The target is the UPF0102 protein COB46_09095 from a Rhodospirillaceae bacterium.

Target sequence: MTVSGRAKTSTKKRAQQRGRWAEVLARTMLKLKGHKILAKNYKTKVGEIDIITRKNNVIGFVEVKARRSEREAAEAISQHQKSRIERTAEHFMVHQPEHQNCDMRFDVALVTGPVSIHILYDAWRP

Starting nanobody, numbered sequentially along its chain: QVQLQESGGGLVQAGGSLRLSCAASGNISSINAMGWYRQAPGKEREFVAAILSDGSTNYADSVKGRFTISRDNAKNTVYLQMNSLKPEDTAVYYCASRLKSYWGQGTQVTVSS

Co-folded model of the target and the binder:
Amino acid sequence: MTVSGRAKTSTKKRAQQRGRWAEVLARTMLKLKGHKILAKNYKTKVGEIDIITRKNNVIGFVEVKARRSEREAAEAISQHQKSRIERTAEHFMVHQPEHQNCDMRFDVALVTGPVSIHILYDAWRP
Amino acid sequence: QVQLQESGGGLVQAGGSLRLSCAASGNISSINAMGWYRQAPGKEREFVAAILSDGSTNYADSVKGRFTISRDNAKNTVYLQMNSLKPEDTAVYYCASRLKSYWGQGTQVTVSS
């Protein structure tokens, strides 16, 4: 591929590919830590959740953040985005009665490099 | 924050009905999901019913068709109408917001055979 052709389309494609890789890495790490993946990209009218997991009696609602550094990743999920995630999580719980006795937890998967990932459990409480 | 207080429990014969109320001390309309849970002696707490602010509901299989959850945001109250009660429904009933971790103190329901 020539340098000129790649430059025209690469910025948006690279960001999208980093996001998809980050989600793959996050799901893989969560599986390695013993979580069952219940859903990926769970969408409703009120929002979307990147990954929903279960481990023991806890349902994890995971937001994946792909950033260059932990400092950039620590920049907060906005209150608006938290509210959308929370409403979507409640939708999931009401419509998935087999998980009705599990606790809810809101997690962040921080991806700061191709193999650099940290799961921040209980990243916020509503 | 919001405090929740259940009422309406009591002793009732099998086949009878009760209506539980859950009064909130704060503005319940800001809470999207509310639910009812129950715990019988020696057993784990179990889900009974939930209602979203958009009116969507869901029920445990054991109570479908017999129980109805509803909410009245103007009165800051959530209700559980319990019909065709069975001895197996005997438990302490709690209302809750699982997301906010608000739980009531519970109200006893006893269904005699």

All structures and changes in binding here are computed predictions, not measurements.

Problem: The binder's Ala33 (CDR1) meets the target's Glu90 with a backbone hydrogen bond. Its Arg98 (CDR3) salt-bridges to the target's Asp103 and hydrogen-bonds to the backbone of Gln100 and Cys102. Evaluate the effect on affinity of mutating alanine 33 to lysine and arginine 98 to glutamine.

Solution: Predicted affinity decreases sharply, and no reliable pose emerges. Lost charge pairing or crowding by lysine could be responsible. The starting design remains the template, the best design so far, on which each trial builds.

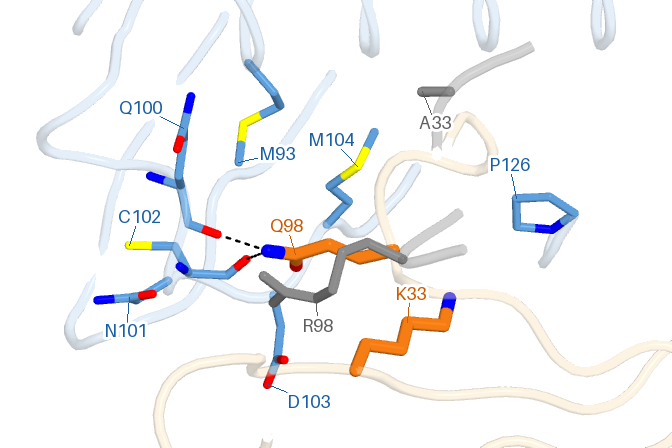
Arginine 98 to glutamine and alanine 33 to lysine, with old side chains gray, new ones orange and target residues, including Gln100, Cys102 and Asp103, blue. Each close-up shows one of several predicted models, with close polar atoms joined by dashes; the discussion ignores those that don't recur across predictions.

Problem: The binder's Leu52 (CDR2) rests on the target's helical Glu90 and Val94, while Lys100 (CDR3) grazes the target's Pro126. Is leucine 52 to valine, with lysine 100 to valine, an upgrade?

Solution: No, a large predicted downgrade. The binder has no dependable placement, perhaps because valine 52 is too short to reach the helix.

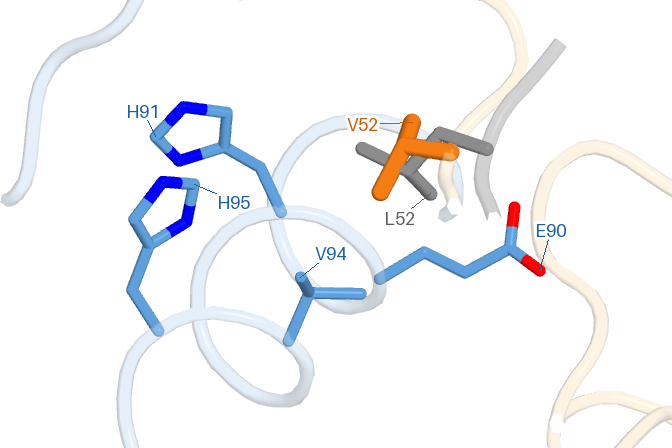
Leucine 52 to valine, beside the target's Glu90, His91 and Val94.

Problem: The binder's Asn58 (CDR2) touches the target's Val94 and hydrogen-bonds to its backbone. Will asparagine 58 to serine, with lysine 100 to arginine near the target's Pro126, let the binder engage more strongly?

Solution: Yes, more strongly in the prediction, and this becomes the template. Ser58 keeps both interactions with less bulk, while Arg100 lies against the target's Pro126 and salt-bridges to Glu86. Either mutation could supply the gain.

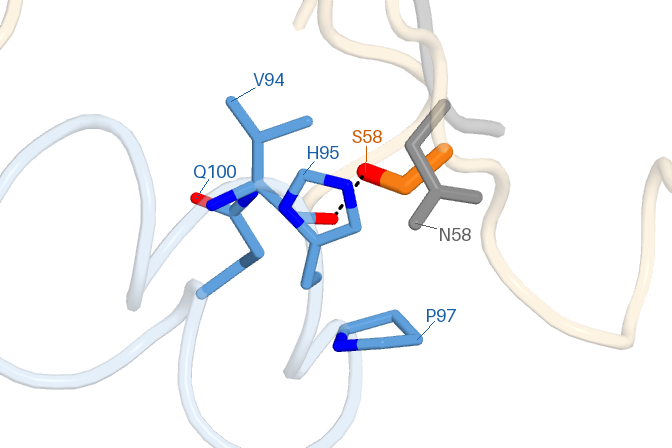
Asparagine 58 to serine, beside the target's Val94, Pro97 and Gln100.

Problem: The binder's Ser53 (CDR2) skims the target's Arg87, and Arg100 pairs with the target's Glu86. Evaluate the effect of serine 53 to alanine and arginine 100 to valine.

Solution: There is no discernible effect on predicted affinity, so the template stays. Ala53 makes no lasting contact, Val100 still meets the target's Pro126, and the framework's Tyr37 gains a hydrogen bond to the target's Gln100 backbone. The salt bridge seems dispensable or replaceable.

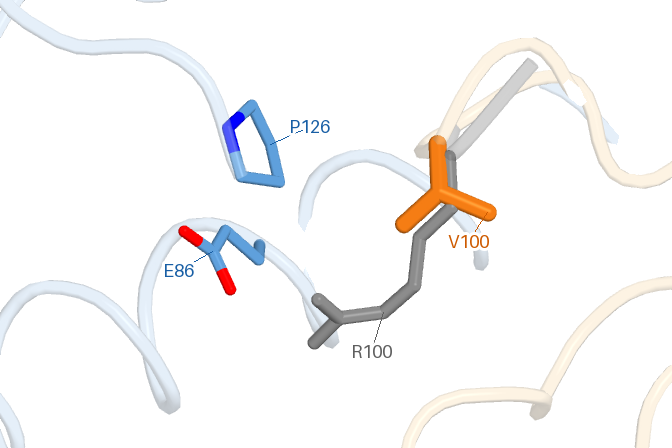
Arginine 100 to valine, beside the target's Glu86 and Pro126.

Problem: The binder's Asn32 (CDR1) hydrogen-bonds to the target's Glu90, and Arg98 to the backbone of the target's Gln100 and Cys102. Is asparagine 32 to tyrosine, with arginine 98 to histidine, an upgrade?

Solution: Yes, a predicted upgrade, and both are carried forward. Tyr32 spreads across the target's Val46, Arg87, Glu90 and His91, while His98 hydrogen-bonds to Glu86 and touches Pro126. The binder's Arg100 trades its salt bridge for the target's Gln100 backbone. The broad tyrosine ring plausibly helps, though the trial cannot separate the mutations.

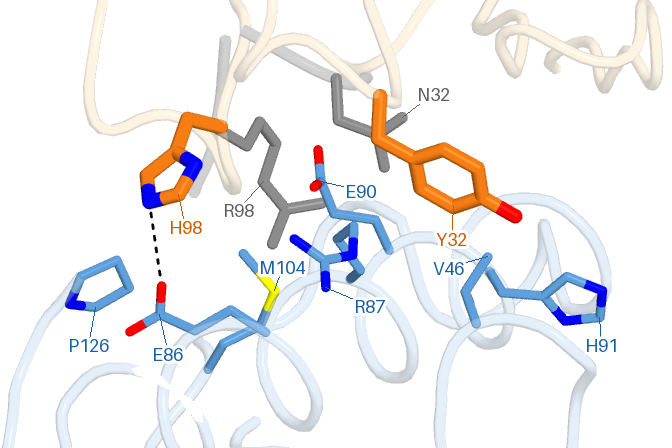
Asparagine 32 to tyrosine and arginine 98 to histidine, among the target's Val46, Glu86, Arg87, His91 and Pro126.

Problem: The binder's Tyr32 covers the target's helix around Arg87, and Thr57 (CDR2) brushes the target's Val94. Will tyrosine 32 to lysine and threonine 57 to valine let it engage more strongly?

Solution: No, far less strongly, as modelled. Lys32 retains only the target's Arg87, and Val57 has no steady partner. Losing the ring and bringing two positive charges together are likely costs.

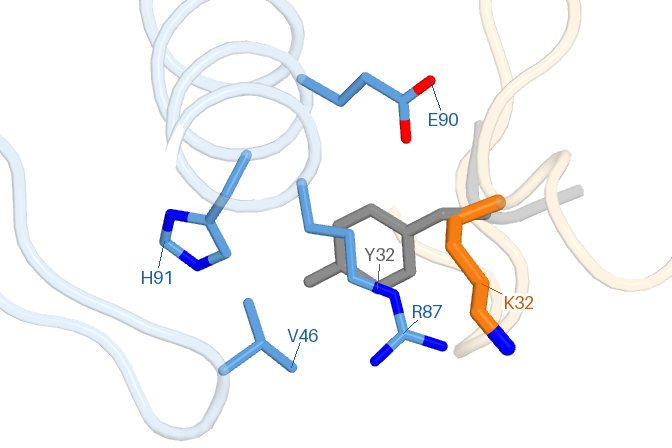
Tyrosine 32 to lysine, beside the target's Val46, Arg87, Glu90 and His91.

Problem: The binder's Leu52 now contacts the target's His91 and Val94, while Ser58 bonds to the Val94 backbone and touches Pro97. Evaluate the effect of leucine 52 to asparagine and serine 58 to asparagine.

Solution: Predicted affinity falls steeply, with no trustworthy pose. A polar amide probably replaces leucine poorly against the target's hydrophobic Val94, and reverting position 58 may add to the loss.

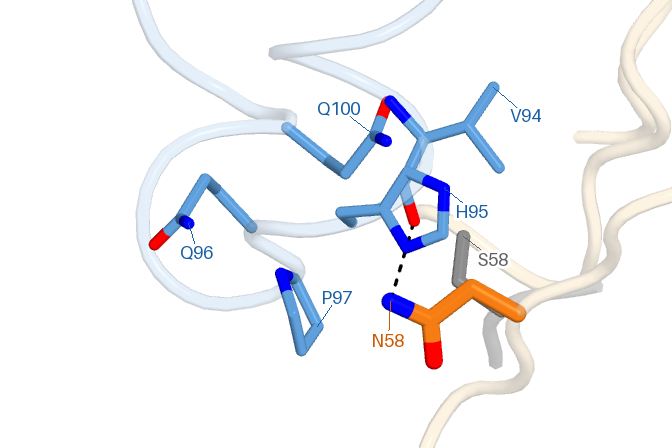
Serine 58 to asparagine, beside the target's Val94, Pro97 and Gln100.

Problem: The binder's Tyr32 spans the target's Val46 and helix, while His98 reaches the target's Glu86 and Pro126. Is tyrosine 32 to lysine, with histidine 98 to methionine, an upgrade?

Solution: No, a major computed downgrade. Lys32 again touches only the target's Arg87, Met98 settles on Glu90, Met93 and Val94, and the binder's Ala33 loses its backbone bond. With lysine 32 common to two poor variants, losing the tyrosine is the likelier cause.

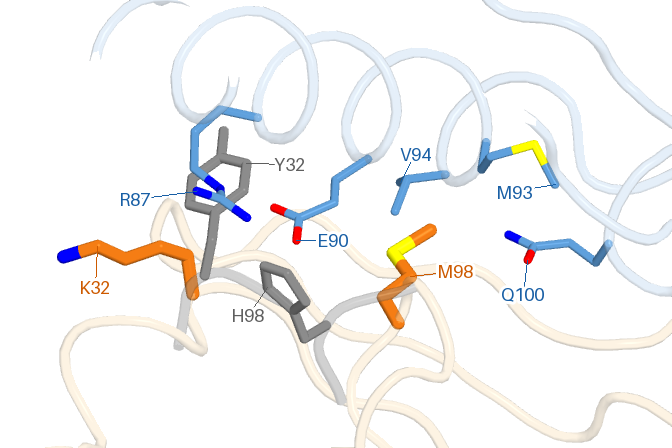
Histidine 98 to methionine and tyrosine 32 to lysine near the target's Arg87, Met93 and Val94, with the old binder overlaid on the new pose.

Problem: The binder's Ser30 (CDR1) has no stable target contact, and Ser56 (CDR2) only grazes the target's Val94 and His95. Will serine 30 to isoleucine and serine 56 to phenylalanine let it engage more strongly?

Solution: Yes, the prediction is stronger engagement, making this the template. Phe56 lies against both target residues, the binder's Ala50 joins it on Val94, and Tyr37 hydrogen-bonds to the target's Gln100. Since Ile30 has no steady contact, the ring covering the helix end is the more plausible contributor.

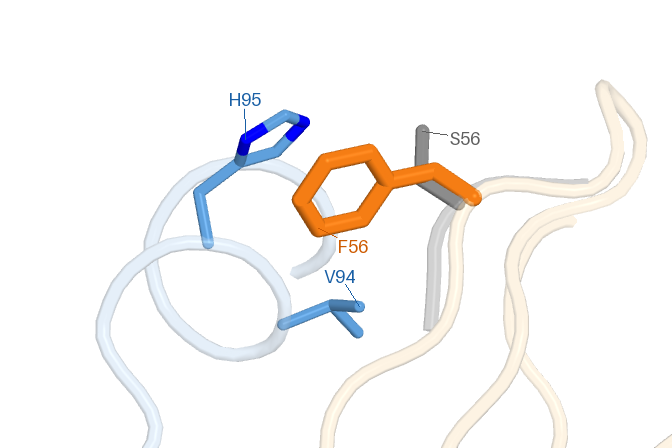
Serine 56 to phenylalanine, beside the target's Val94 and His95.

Problem: The binder's Tyr32 and Leu52 both touch the target's His91, with Tyr32 extending to Val46 and Leu52 to Val94. Evaluate the effect of tyrosine 32 to isoleucine and leucine 52 to alanine.

Solution: Predicted affinity decreases greatly. Ile32 keeps only the target's Arg87 and Glu90, and Ala52 only Val94. Both are hydrophobic, but apparently too small to cover the same surface.

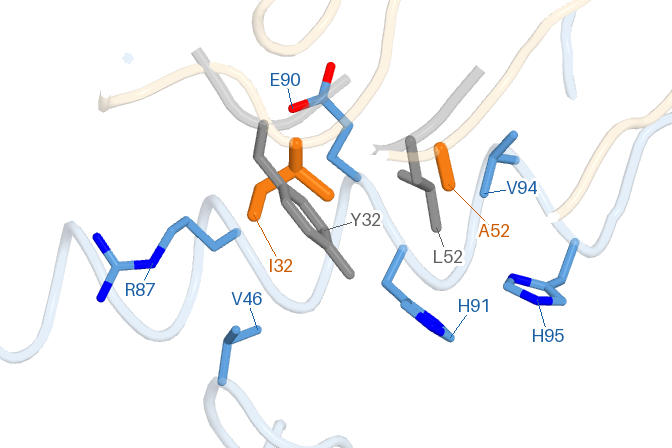
Tyrosine 32 to isoleucine and leucine 52 to alanine, beside the target's Val46, Arg87, His91 and Val94.

Problem: The binder's Leu99 (CDR3) nestles among the target's Glu86, Ala89, Glu90, Met104, Phe106 and Pro126, while Tyr32 leans on Arg87 and its neighbors. Is tyrosine 32 to arginine, with leucine 99 to aspartate, an upgrade?

Solution: No, a severe predicted downgrade, without a credible pose. Aspartate would put negative charge in a partly hydrophobic pocket edged by glutamates, and arginine would face the target's Arg87. Either could be disruptive.

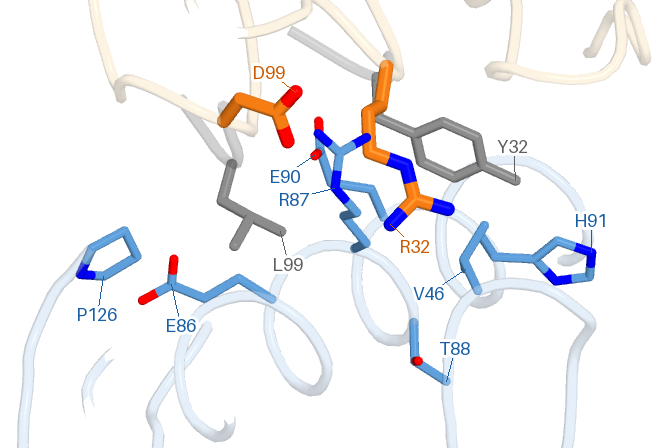
Leucine 99 to aspartate and tyrosine 32 to arginine, overlaid on the earlier pose near the target's Glu86, Arg87 and Glu90.

Problem: The binder's His98 hydrogen-bonds to the target's Glu86. Its Arg100 bonds to the backbone of the target's Gln100 and Cys102 and touches Met104. Will histidine 98 to phenylalanine and arginine 100 to isoleucine let it engage more strongly?

Solution: No, much less strongly in the model. Phe98 moves to the target's Met93, Val94 and Gln100, and Ile100 makes no sustained contact. Neither side chain can hydrogen-bond, which may matter more now that Arg100 holds the target's backbone, a role it lacked when valine was tolerated there.

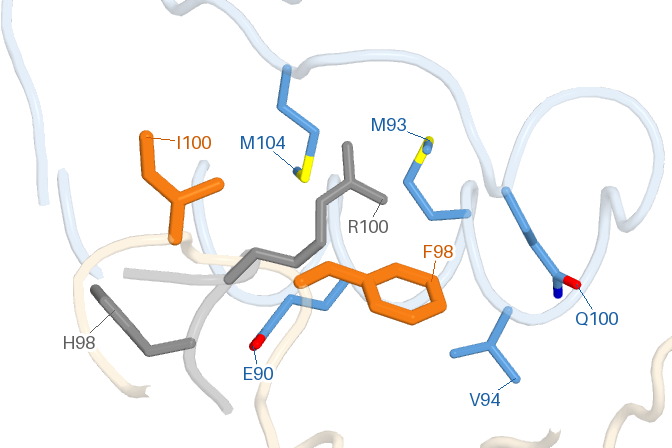
Histidine 98 to phenylalanine and arginine 100 to isoleucine near the target's Met93, Val94 and Met104, with the old binder overlaid on the new pose.

Problem: The binder's Ala50 (CDR2) and Ser58 both sit against the target's Val94. Evaluate the effect of alanine 50 to valine and serine 58 to asparagine.

Solution: Predicted affinity drops markedly. Val50 still touches the target's Val94, while Asn58 keeps the backbone bond and Pro97 but no longer nestles against Val94. The binder's Ala33, Leu52 and Arg100 also lose contacts, suggesting that added bulk shifts the fit.

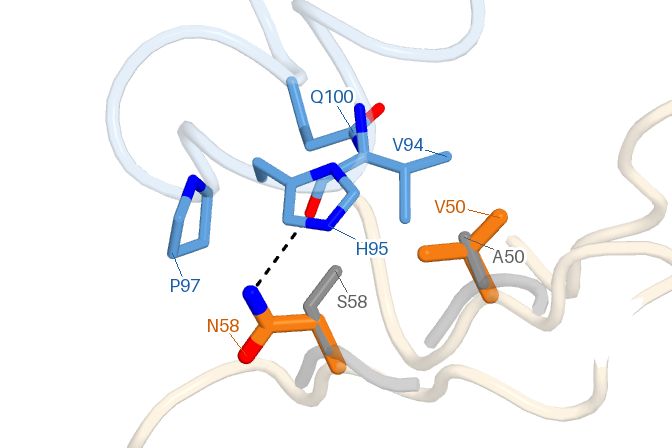
Serine 58 to asparagine and alanine 50 to valine, beside the target's Val94 and Pro97.

Problem: The binder's Ile31 (CDR1) has no regular target partner, while Phe56 covers the target's Val94 and His95. Is isoleucine 31 to leucine, with phenylalanine 56 to arginine, an upgrade?

Solution: No, a large computed downgrade. Leu31 finds no partner either, Arg56 keeps only the target's His95, and the binder's Ala50 leaves Val94. A charged side chain probably covers this hydrophobic spot poorly.

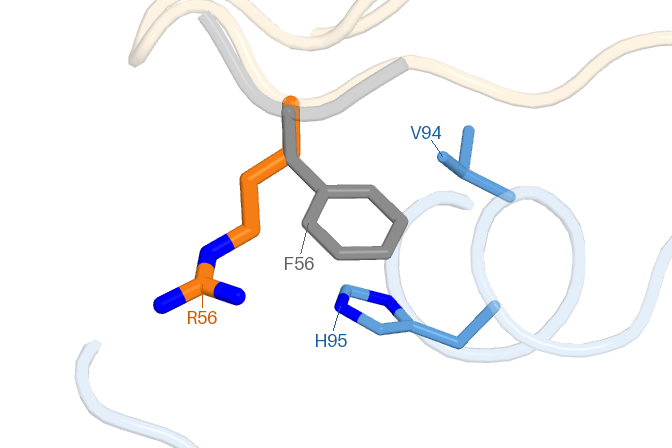
Phenylalanine 56 to arginine, beside the target's Val94 and His95.

Problem: The binder's Leu52 meets the target's His91 and Val94, and Leu99 fills the pocket by the target's Met104 and Phe106. Will leucine 52 to tyrosine and leucine 99 to isoleucine let it engage more strongly?

Solution: No, engagement is predicted to be far weaker, and no convincing pose appears. Tyrosine may be too large, or isoleucine branched in the wrong place, but there are no contacts to settle which.

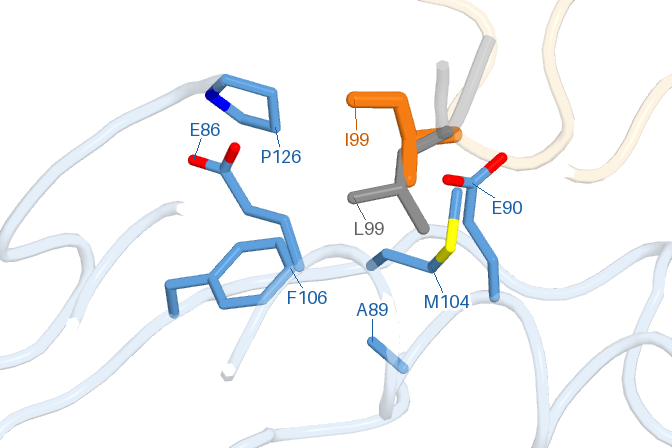
Leucine 99 to isoleucine, overlaid on the earlier pose among the target's Ala89, Met104 and Phe106.

Problem: The binder's Ser29 (CDR1) makes no persistent contact, and Ala33 touches the target's Glu90 and bonds to it through the binder's backbone. Evaluate the effect of serine 29 to aspartate and alanine 33 to phenylalanine.

Solution: Predicted affinity is essentially unchanged, and the template stands. Asp29 stays unengaged, Phe33 reaches the target's Glu90 and Val94, and the binder's Leu99 takes over the backbone bond. His98 loses its target contacts, so gains and losses may cancel.

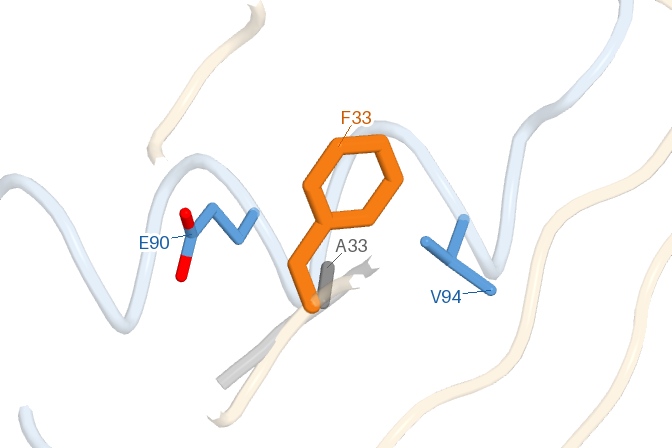
Alanine 33 to phenylalanine, beside the target's Glu90 and Val94.

Problem: The binder's Ala33 adjoins the target's Glu90, while Ser58 bonds to the target's Val94 backbone and touches Pro97. Is alanine 33 to tyrosine, with serine 58 to tyrosine, an upgrade?

Solution: No, a substantial predicted downgrade. Tyr33 contacts the target's Glu90 and Val94, much as the tolerated phenylalanine does. Tyr58 lies on the target's Pro97 and Gln100 but loses Val94 and its backbone bond, making it the stronger suspect.

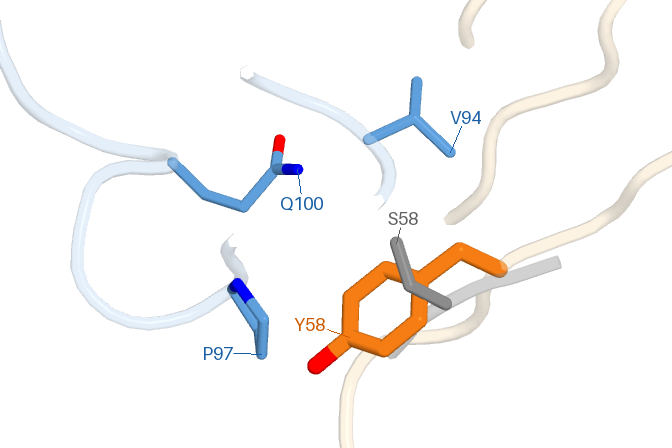
Serine 58 to tyrosine, beside the target's Val94, Pro97 and Gln100.

The best design carries Ile30, Tyr32, Phe56, Ser58, His98 and Arg100. It has a confidently modelled interface and is predicted to bind far better than the start.

Final sequence: QVQLQESGGGLVQAGGSLRLSCAASGNISIIYAMGWYRQAPGKEREFVAAILSDGFTSYADSVKGRFTISRDNAKNTVYLQMNSLKPEDTAVYYCASHLRSYWGQGTQVTVSS

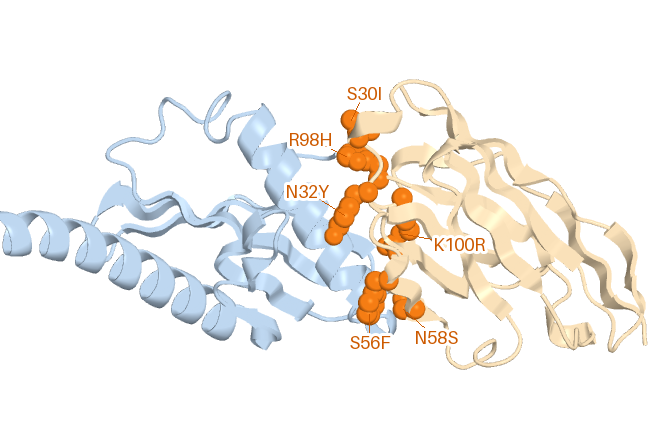
The final complex, with the target pale blue, the binder pale orange and side chains that differ from the start as orange spheres.

The predictions favor a binder that covers the target's helix from Glu86 to His95. They favor tyrosine at binder position 32, spanning the target's Val46, Arg87, Glu90 and His91. Around the target's Val94, they favor leucine at 52 and phenylalanine at 56, with small residues at 50 and 58, where serine bonds to the target's backbone.

In CDR3, the preferred pattern is Leu99 in the pocket by the target's Met104 and Phe106, flanked by hydrogen-bonding His98 and Arg100. The framework's Tyr37 and Phe47 add contacts with the target's Gln100, and position 33 accommodates alanine or phenylalanine.

Because mutations come in pairs, individual preferences remain inferences. With that caution, the predictions argue against positive charge at binder positions 32 and 56, any of the tested replacements for Leu52 or Leu99, extra bulk at 58, and making both 98 and 100 hydrophobic.